# Fitting a nanobody to an Alteromonas DUF3575 protein

The surface this nanobody covers is a patch of loops and strands, where aromatic side chains lie beside polar and charged ones. It belongs to a DUF3575 domain-containing protein from an unclassified Alteromonas. All structures and binding changes here are computed predictions, not measurements.

The target sequence: MMKKLTLGLSALICIPCIATADGFDFSLSGGFPFLITPTVSTTHDGIEYYANLKIGLDGGLSLGAEKQYGNHVYGVFIGAVGARKTEFSCFDNDECDFILFEFEEKTTQGIGLSYEYRFNSTRDGWAFRLEGGYGEESRHNEKRFDGNVQIVYHF

The starting nanobody: QVQLQESGGGLVQAGGSLRLSCAVSGSIASKYGIGWYRQAPGKQREFVAVINPYGRTRYRDSVKGRFTISRDNAKNTVYLQMNSLKPEDTAVYYCNAYTDGFLLSLLDPEYWGQGTQVTVSS

Computed backbone of the complex, before any changes:
Amino acid sequence: MMKKLTLGLSALICIPCIATADGFDFSLSGGFPFLITPTVSTTHDGIEYYANLKIGLDGGLSLGAEKQYGNHVYGVFIGAVGARKTEFSCFDNDECDFILFEFEEKTTQGIGLSYEYRFNSTRDGWAFRLEGGYGEESRHNEKRFDGNVQIVYHF
Amino acid sequence: QVQLQESGGGLVQAGGSLRLSCAVSGSIASKYGIGWYRQAPGKQREFVAVINPYGRTRYRDSVKGRFTISRDNAKNTVYLQMNSLKPEDTAVYYCNAYTDGFLLSLLDPEYWGQGTQVTVSS
Repeated sequence: MMKKLTLGLSALICIPCIATADGFDFSLSGGFPFLITPTVSTTHDGIEYYANLKIGLDGGLSLGAEKQYGNHVYGVFIGAVGARKTEFSCFDNDECDFILFEFEEKTTQGIGLSYEYRFNSTRDGWAFRLEGGYGEESRHNEKRFDGNVQIVYHF
Repeated sequence: QVQLQESGGGLVQAGGSLRLSCAVSGSIASKYGIGWYRQAPGKQREFVAVINPYGRTRYRDSVKGRFTISRDNAKNTVYLQMNSLKPEDTAVYYCNAYTDGFLLSLLDPEYWGQGTQVTVSS
């Protein structure tokens, strides 16, 4: 269980270093089920390409592309879509993980659609973000729909 | 409420320089980022430069090295120094303000100036 959190891409651990590079932008978001999500992005021909590391009840990497139309941003991505409990019961003496460092929620990895509402018509500042998609639960390989919500700040 | 007043536009020959000013008036309860945007006739408004609430700057690639954005907090004014101007820089230039205050951003998100015309002749 702990190895899933540590098997992320080491190449993304220095988000601030990437954010200071020419042509790269940085943002930070938080929400549910992913509690904090550092994101690095770049824009080419009006399309924003990004990579982020979602960290929360479980985690994962996402890569995506999106385009802004006024206050609205629409996109597609691959990676971590959501995280929620695998279907089993803790109250029936079943396989209930009560280990201090193990969460019951597991990441759904797959493809998704993203929507972001930016509070003004620019990239910078606060935004709300919704993501939804379809994928496979990381531990039990069960296919499912999932999603996440975020409040974003673009630096 | 924040109000923005642009000034410093005008007519200049190619290769010349102009300095645009964006005077910010109103509440200082939150830190504001200030951006410059431009719109040429028949084109979409495009990003030029921004200075965020924490002092970091970003530039459109086509103006990098020629334009410099700076802030004078004592005067509540953001400047866009435009050097080595080209005819392609001809546009109405607008300043925009955004805040790091979440509630203010949600309730009144759009702070734009009236625009100032910049014309670069050949």

Numbering runs sequentially along each chain, with no antibody scheme. Each design adds a mutation to the template, meaning the best design so far.

## Isoleucine in place of Tyr98

What should we expect from isoleucine in place of the binder's Tyr98? Binding is likely far weaker than the template's. This CDR3 tyrosine rests against the target's Asp124 and Gly125, and with isoleucine the model finds no convincing way to dock. A branched hydrocarbon may be a poor substitute for a flat ring against this polar loop.

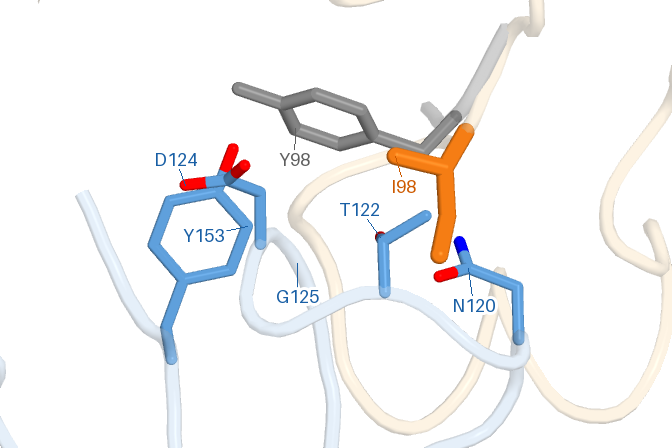
Isoleucine in place of Tyr98, overlaid on the template's pose near target Asp124 and Gly125, with the old side chain gray, the new one orange and the target's residues blue. Throughout, dashed lines are the polar contacts of just the one model drawn; the description keeps to bonds found in a majority of the models.

## Leucine in place of Pro53

How does leucine in place of the binder's Pro53 affect recognition? Predicted recognition suffers. The proline, in CDR2, only grazes the target's Tyr153, and the variant's placement is uncertain. So faint a contact explains little, though proline's rigid ring may help shape the loop.

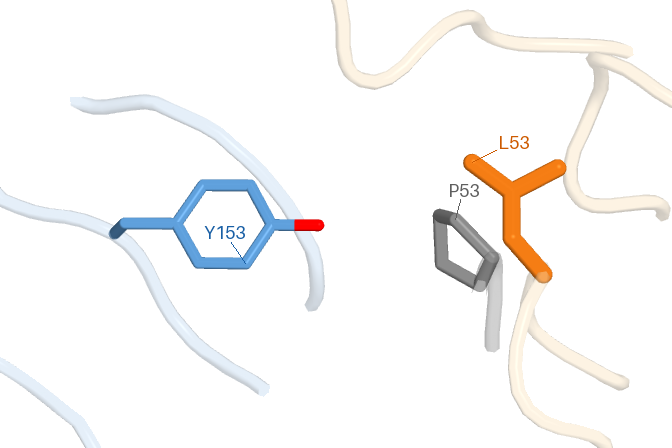
Leucine in place of Pro53, with target Tyr153.

## Valine in place of Phe102

Is it true that valine in place of the binder's Phe102 changes little? No, modelled binding deteriorates. The CDR3 phenylalanine nestles against the target's Phe119, Trp126 and Ile151, while valine reaches only Trp126. The binder's Val50 picks up a contact with target Asp124, but that apparently cannot make up for covering less of this hydrophobic patch.

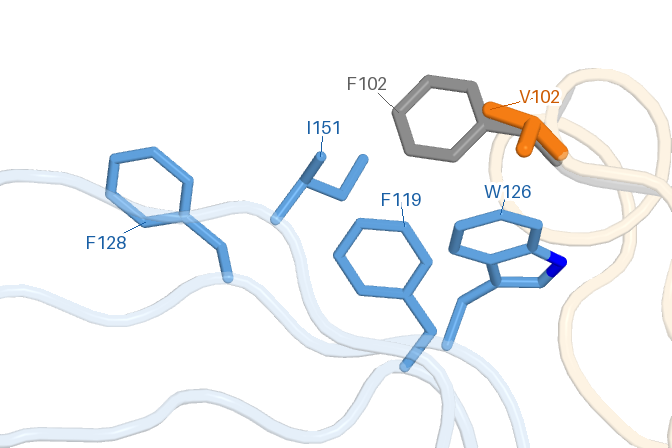
Valine in place of Phe102, with target Phe119, Trp126 and Ile151.

## Asparagine in place of Ser105

Is the design with asparagine in place of the binder's Ser105 worse than the template? Yes, it is predicted to be far worse. The small CDR3 serine sits against the target's Phe119, and asparagine leaves no reliable pose. Its larger amide may crowd the ring or disturb the binder's loop.

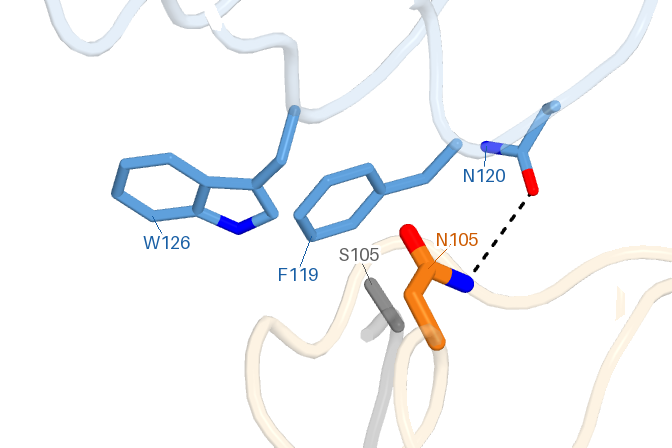
Asparagine in place of Ser105, with target Phe119, Asn120 and Trp126.

## Aspartate in place of Ser105

What is the forecast for aspartate in place of the binder's Ser105? Binding is likely to be severely impaired. Serine's contact with target Phe119 gives way to a complex the model cannot settle. A negative charge is an awkward neighbour for an aromatic face, but neutral asparagine also fares badly, so size may be the shared problem.

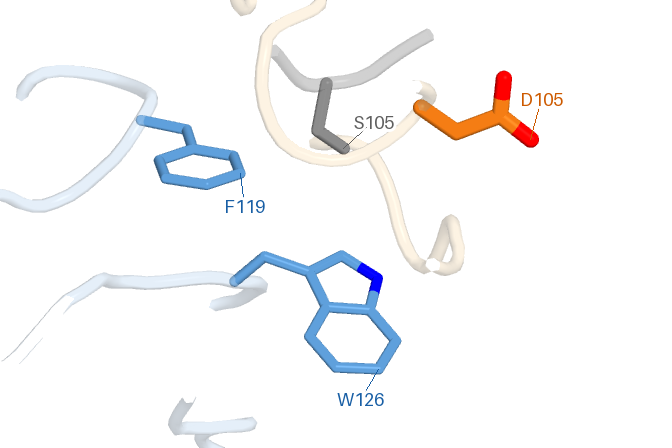
Aspartate in place of Ser105, overlaid on the template's pose near target Phe119 and Trp126.

## Glutamate in place of Arg56

What does glutamate in place of the binder's Arg56 do to recognition? In the prediction, it suffers greatly. This CDR2 arginine just brushes the target's Ala19 and Phe24, and the variant has no dependable docking. Those light contacts do not explain the loss, but reversing the charge could bring repulsion from the target's nearby Asp25.

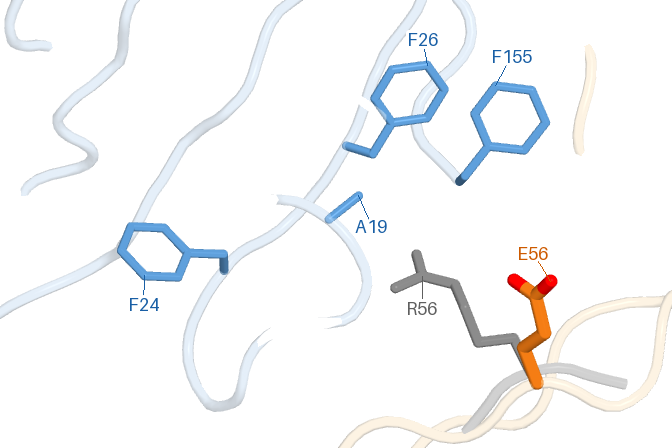
Glutamate in place of Arg56, overlaid on the template's pose near target Ala19 and Phe24.

## Tyrosine in place of Pro109

Does tyrosine in place of the binder's Pro109 leave binding much as it is? No, computed binding drops sharply. The proline makes no lasting contact with the target, and the tyrosine variant cannot be placed with confidence. Contacts offer no explanation, although CDR3 may rely on the proline for its shape.

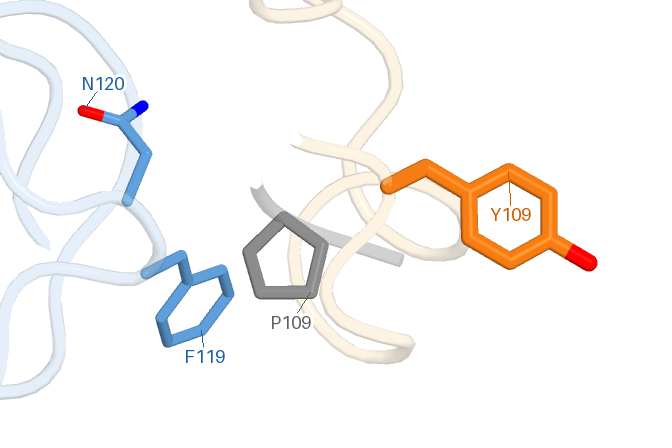
Tyrosine in place of Pro109, with target Phe119 and Asn120.

## Asparagine in place of Arg58

Does asparagine in place of the binder's Arg58 make a weaker binder? Yes, a much weaker one by prediction. The CDR2 arginine forms salt bridges with the target's Asp25 and Asp124, despite lying near the like-charged Arg123. Asparagine, short and neutral, cannot form such bridges, which plausibly explains why no clear pose emerges.

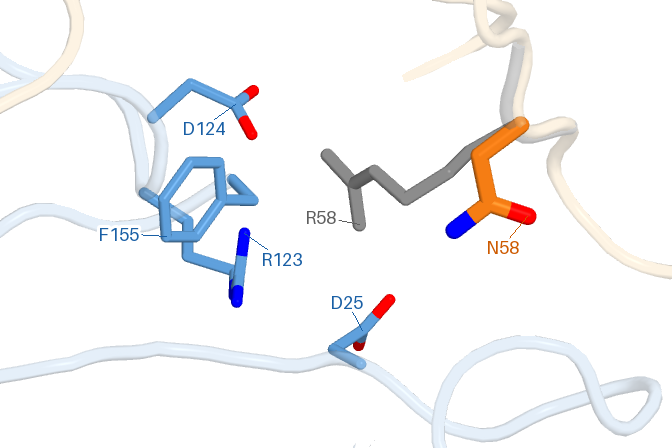
Asparagine in place of Arg58, overlaid on the template's pose near target Asp25, Arg123 and Asp124.

## Tyrosine in place of Arg58

How should tyrosine in place of the binder's Arg58 compare with the template? Binding is likely far poorer, and the docking is again unresolved. Tyrosine offers more reach than asparagine, but no charge to pair with target Asp25 and Asp124. Together, these designs suggest that the positive charge matters.

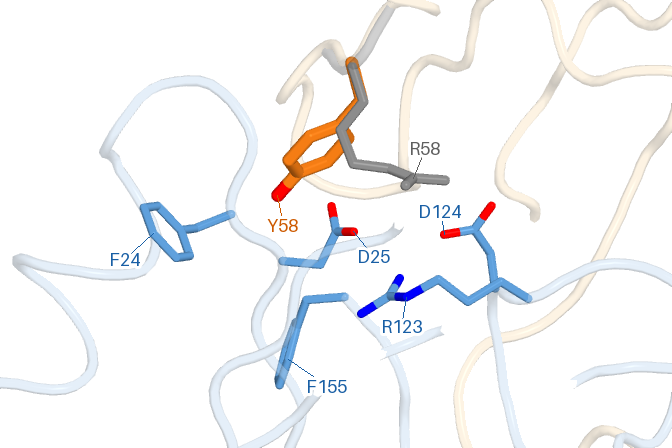
Tyrosine in place of Arg58, overlaid on the template's pose near target Asp25, Arg123 and Asp124.

## Aspartate in place of Glu110

How well is the target recognised with aspartate in place of the binder's Glu110? Predicted recognition looks essentially the same. Both acids lie against the target's Asn120 and Ser121 and hydrogen-bond to Ser121, including its backbone, so this CDR3 position seems to accept either length.

Elsewhere, the binder's Trp112 gains a hydrogen bond to Ser121 and its Arg58 presses against target Asp25, while its Tyr54 leaves target Tyr153 and Phe155. The template keeps glutamate.

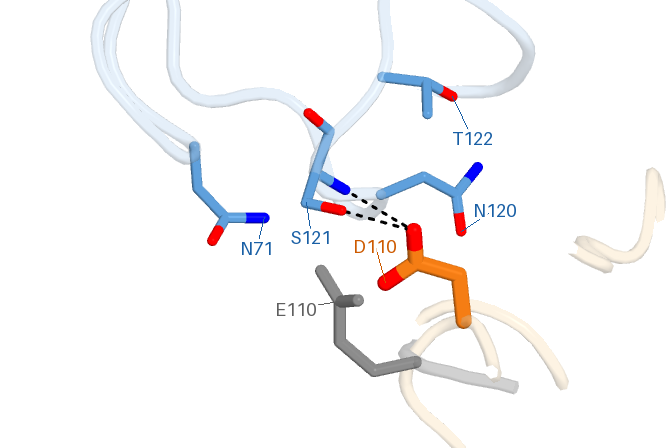
Aspartate in place of Glu110, with target Asn120 and Ser121.

## Leucine in place of Ser105

Is leucine in place of the binder's Ser105 a neutral mutation? No, predicted binding deteriorates badly. A greasy side chain might seem to suit target Phe119 better than serine does, yet no trustworthy pose results. Polar, charged and hydrophobic replacements all fare poorly, and all are larger than serine, which points to limited room.

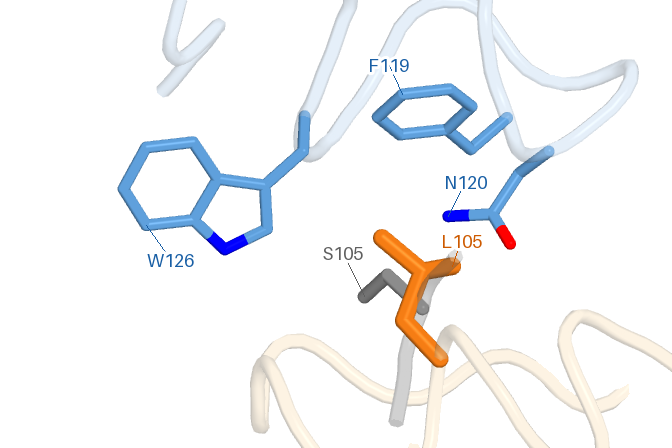
Leucine in place of Ser105, with target Phe119, Asn120 and Trp126.

## Methionine in place of Asp100

Is binding worse with methionine in place of the binder's Asp100? No, it is predicted to be better. The CDR3 aspartate touches target Tyr153 and makes a backbone hydrogen bond to Trp126. Methionine keeps both and extends to the target's Asp124, Gly125 and Phe155. A flexible, nonpolar chain probably suits these rings better, and it removes a negative charge near Asp124.

Other binder residues shift too. Gln44 meets target Tyr69, Thr99 makes a backbone hydrogen bond to Asn120, Tyr98 trades Gly125 for Thr122, and Tyr54 loses Tyr153 and Phe155. This design becomes the template.

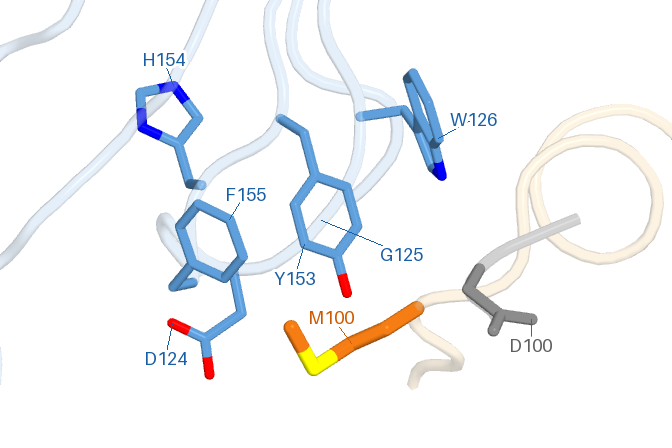
Methionine in place of Asp100, with target Asp124, Gly125, Trp126, Tyr153 and Phe155.

## Threonine in place of Tyr98

What is the outlook for threonine in place of the binder's Tyr98? Binding is likely far weaker than the new template's. There, the tyrosine lies along the target's Asn120, Thr122 and Asp124 and hydrogen-bonds to Asp124. Threonine keeps a hydroxyl but probably lacks the reach, and the model cannot position the variant reliably.

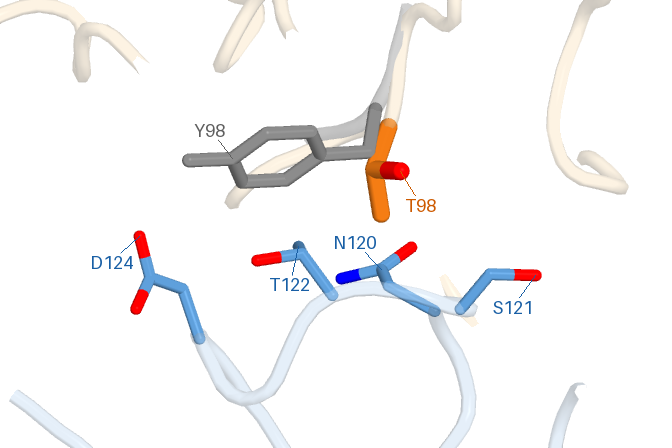
Threonine in place of Tyr98, overlaid on the template's pose near target Asn120, Thr122 and Asp124.

## Serine in place of Tyr98

How does recognition respond to serine in place of the binder's Tyr98? It suffers heavily in the model, with no credible pose to replace tyrosine's hold on target Asn120, Thr122 and Asp124. Neither isoleucine's hydrocarbon nor a short hydroxyl side chain suffices, suggesting that the long aromatic side chain is needed.

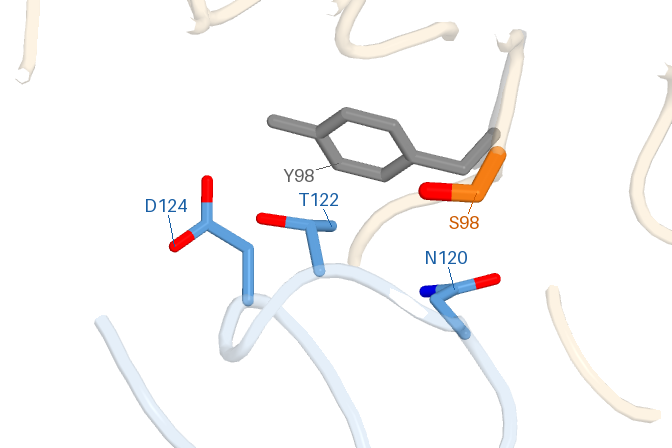
Serine in place of Tyr98, overlaid on the template's pose near target Asn120, Thr122 and Asp124.

## Proline in place of Leu106

Is it true that proline in place of the binder's Leu106 makes little difference? No, predicted binding improves. The CDR3 leucine leans on target Phe119, whereas proline has no persistent target contact. The binder's Asp61 also loses a hydrogen bond to target His44, and its Met100 loses contact with Gly125 and the backbone bond to Trp126.

These losses do not explain the gain, though proline may stiffen CDR3 in a useful shape. This design becomes the template.

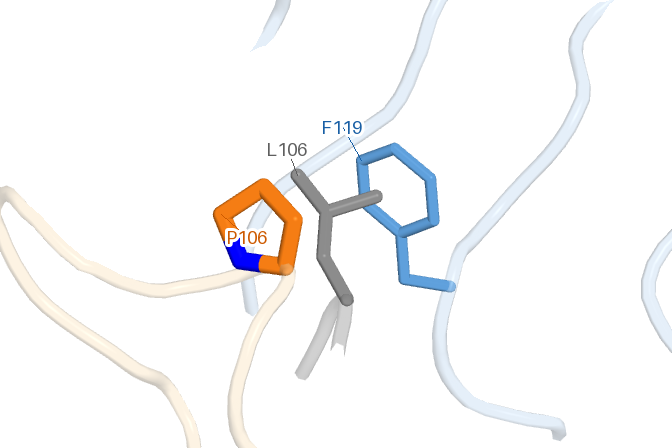
Proline in place of Leu106, with target Phe119.

## What this target wants

The best design carries methionine in place of Asp100 and proline in place of Leu106. It is predicted to bind far better than the starting nanobody, with moderate confidence in the modelled interface.

Its sequence: QVQLQESGGGLVQAGGSLRLSCAVSGSIASKYGIGWYRQAPGKQREFVAVINPYGRTRYRDSVKGRFTISRDNAKNTVYLQMNSLKPEDTAVYYCNAYTMGFLLSPLDPEYWGQGTQVTVSS

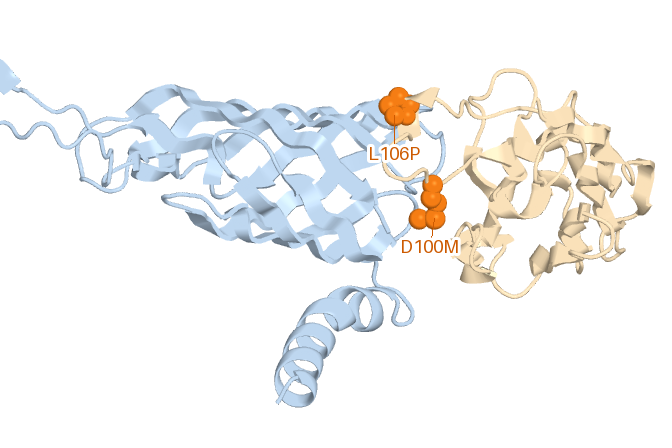
The final complex, with the target pale blue, the binder pale orange and the side chains that differ from the start as orange spheres.

The predictions favor a binder that grips the target's loop from Asn120 to Asp124. That means tyrosine at binder position 98 and an acid of either length at 110, with the framework's Tyr37 and Trp112 also meeting the loop. At 100, they prefer methionine to aspartate against the target's Tyr153 and Phe155. They also favor arginines at binder positions 56 and 58, which end up paired with the target's Asp25 and Asp124, respectively.

Other preferences involve binder residues that are not prominent in the final interface: a large ring at 102, a small side chain at 105, and prolines at 53, 106 and 109, perhaps for loop shape. The changes to avoid, by these predictions, are shrinking Tyr98 or Phe102, enlarging Ser105, giving up either arginine's charge and replacing the prolines.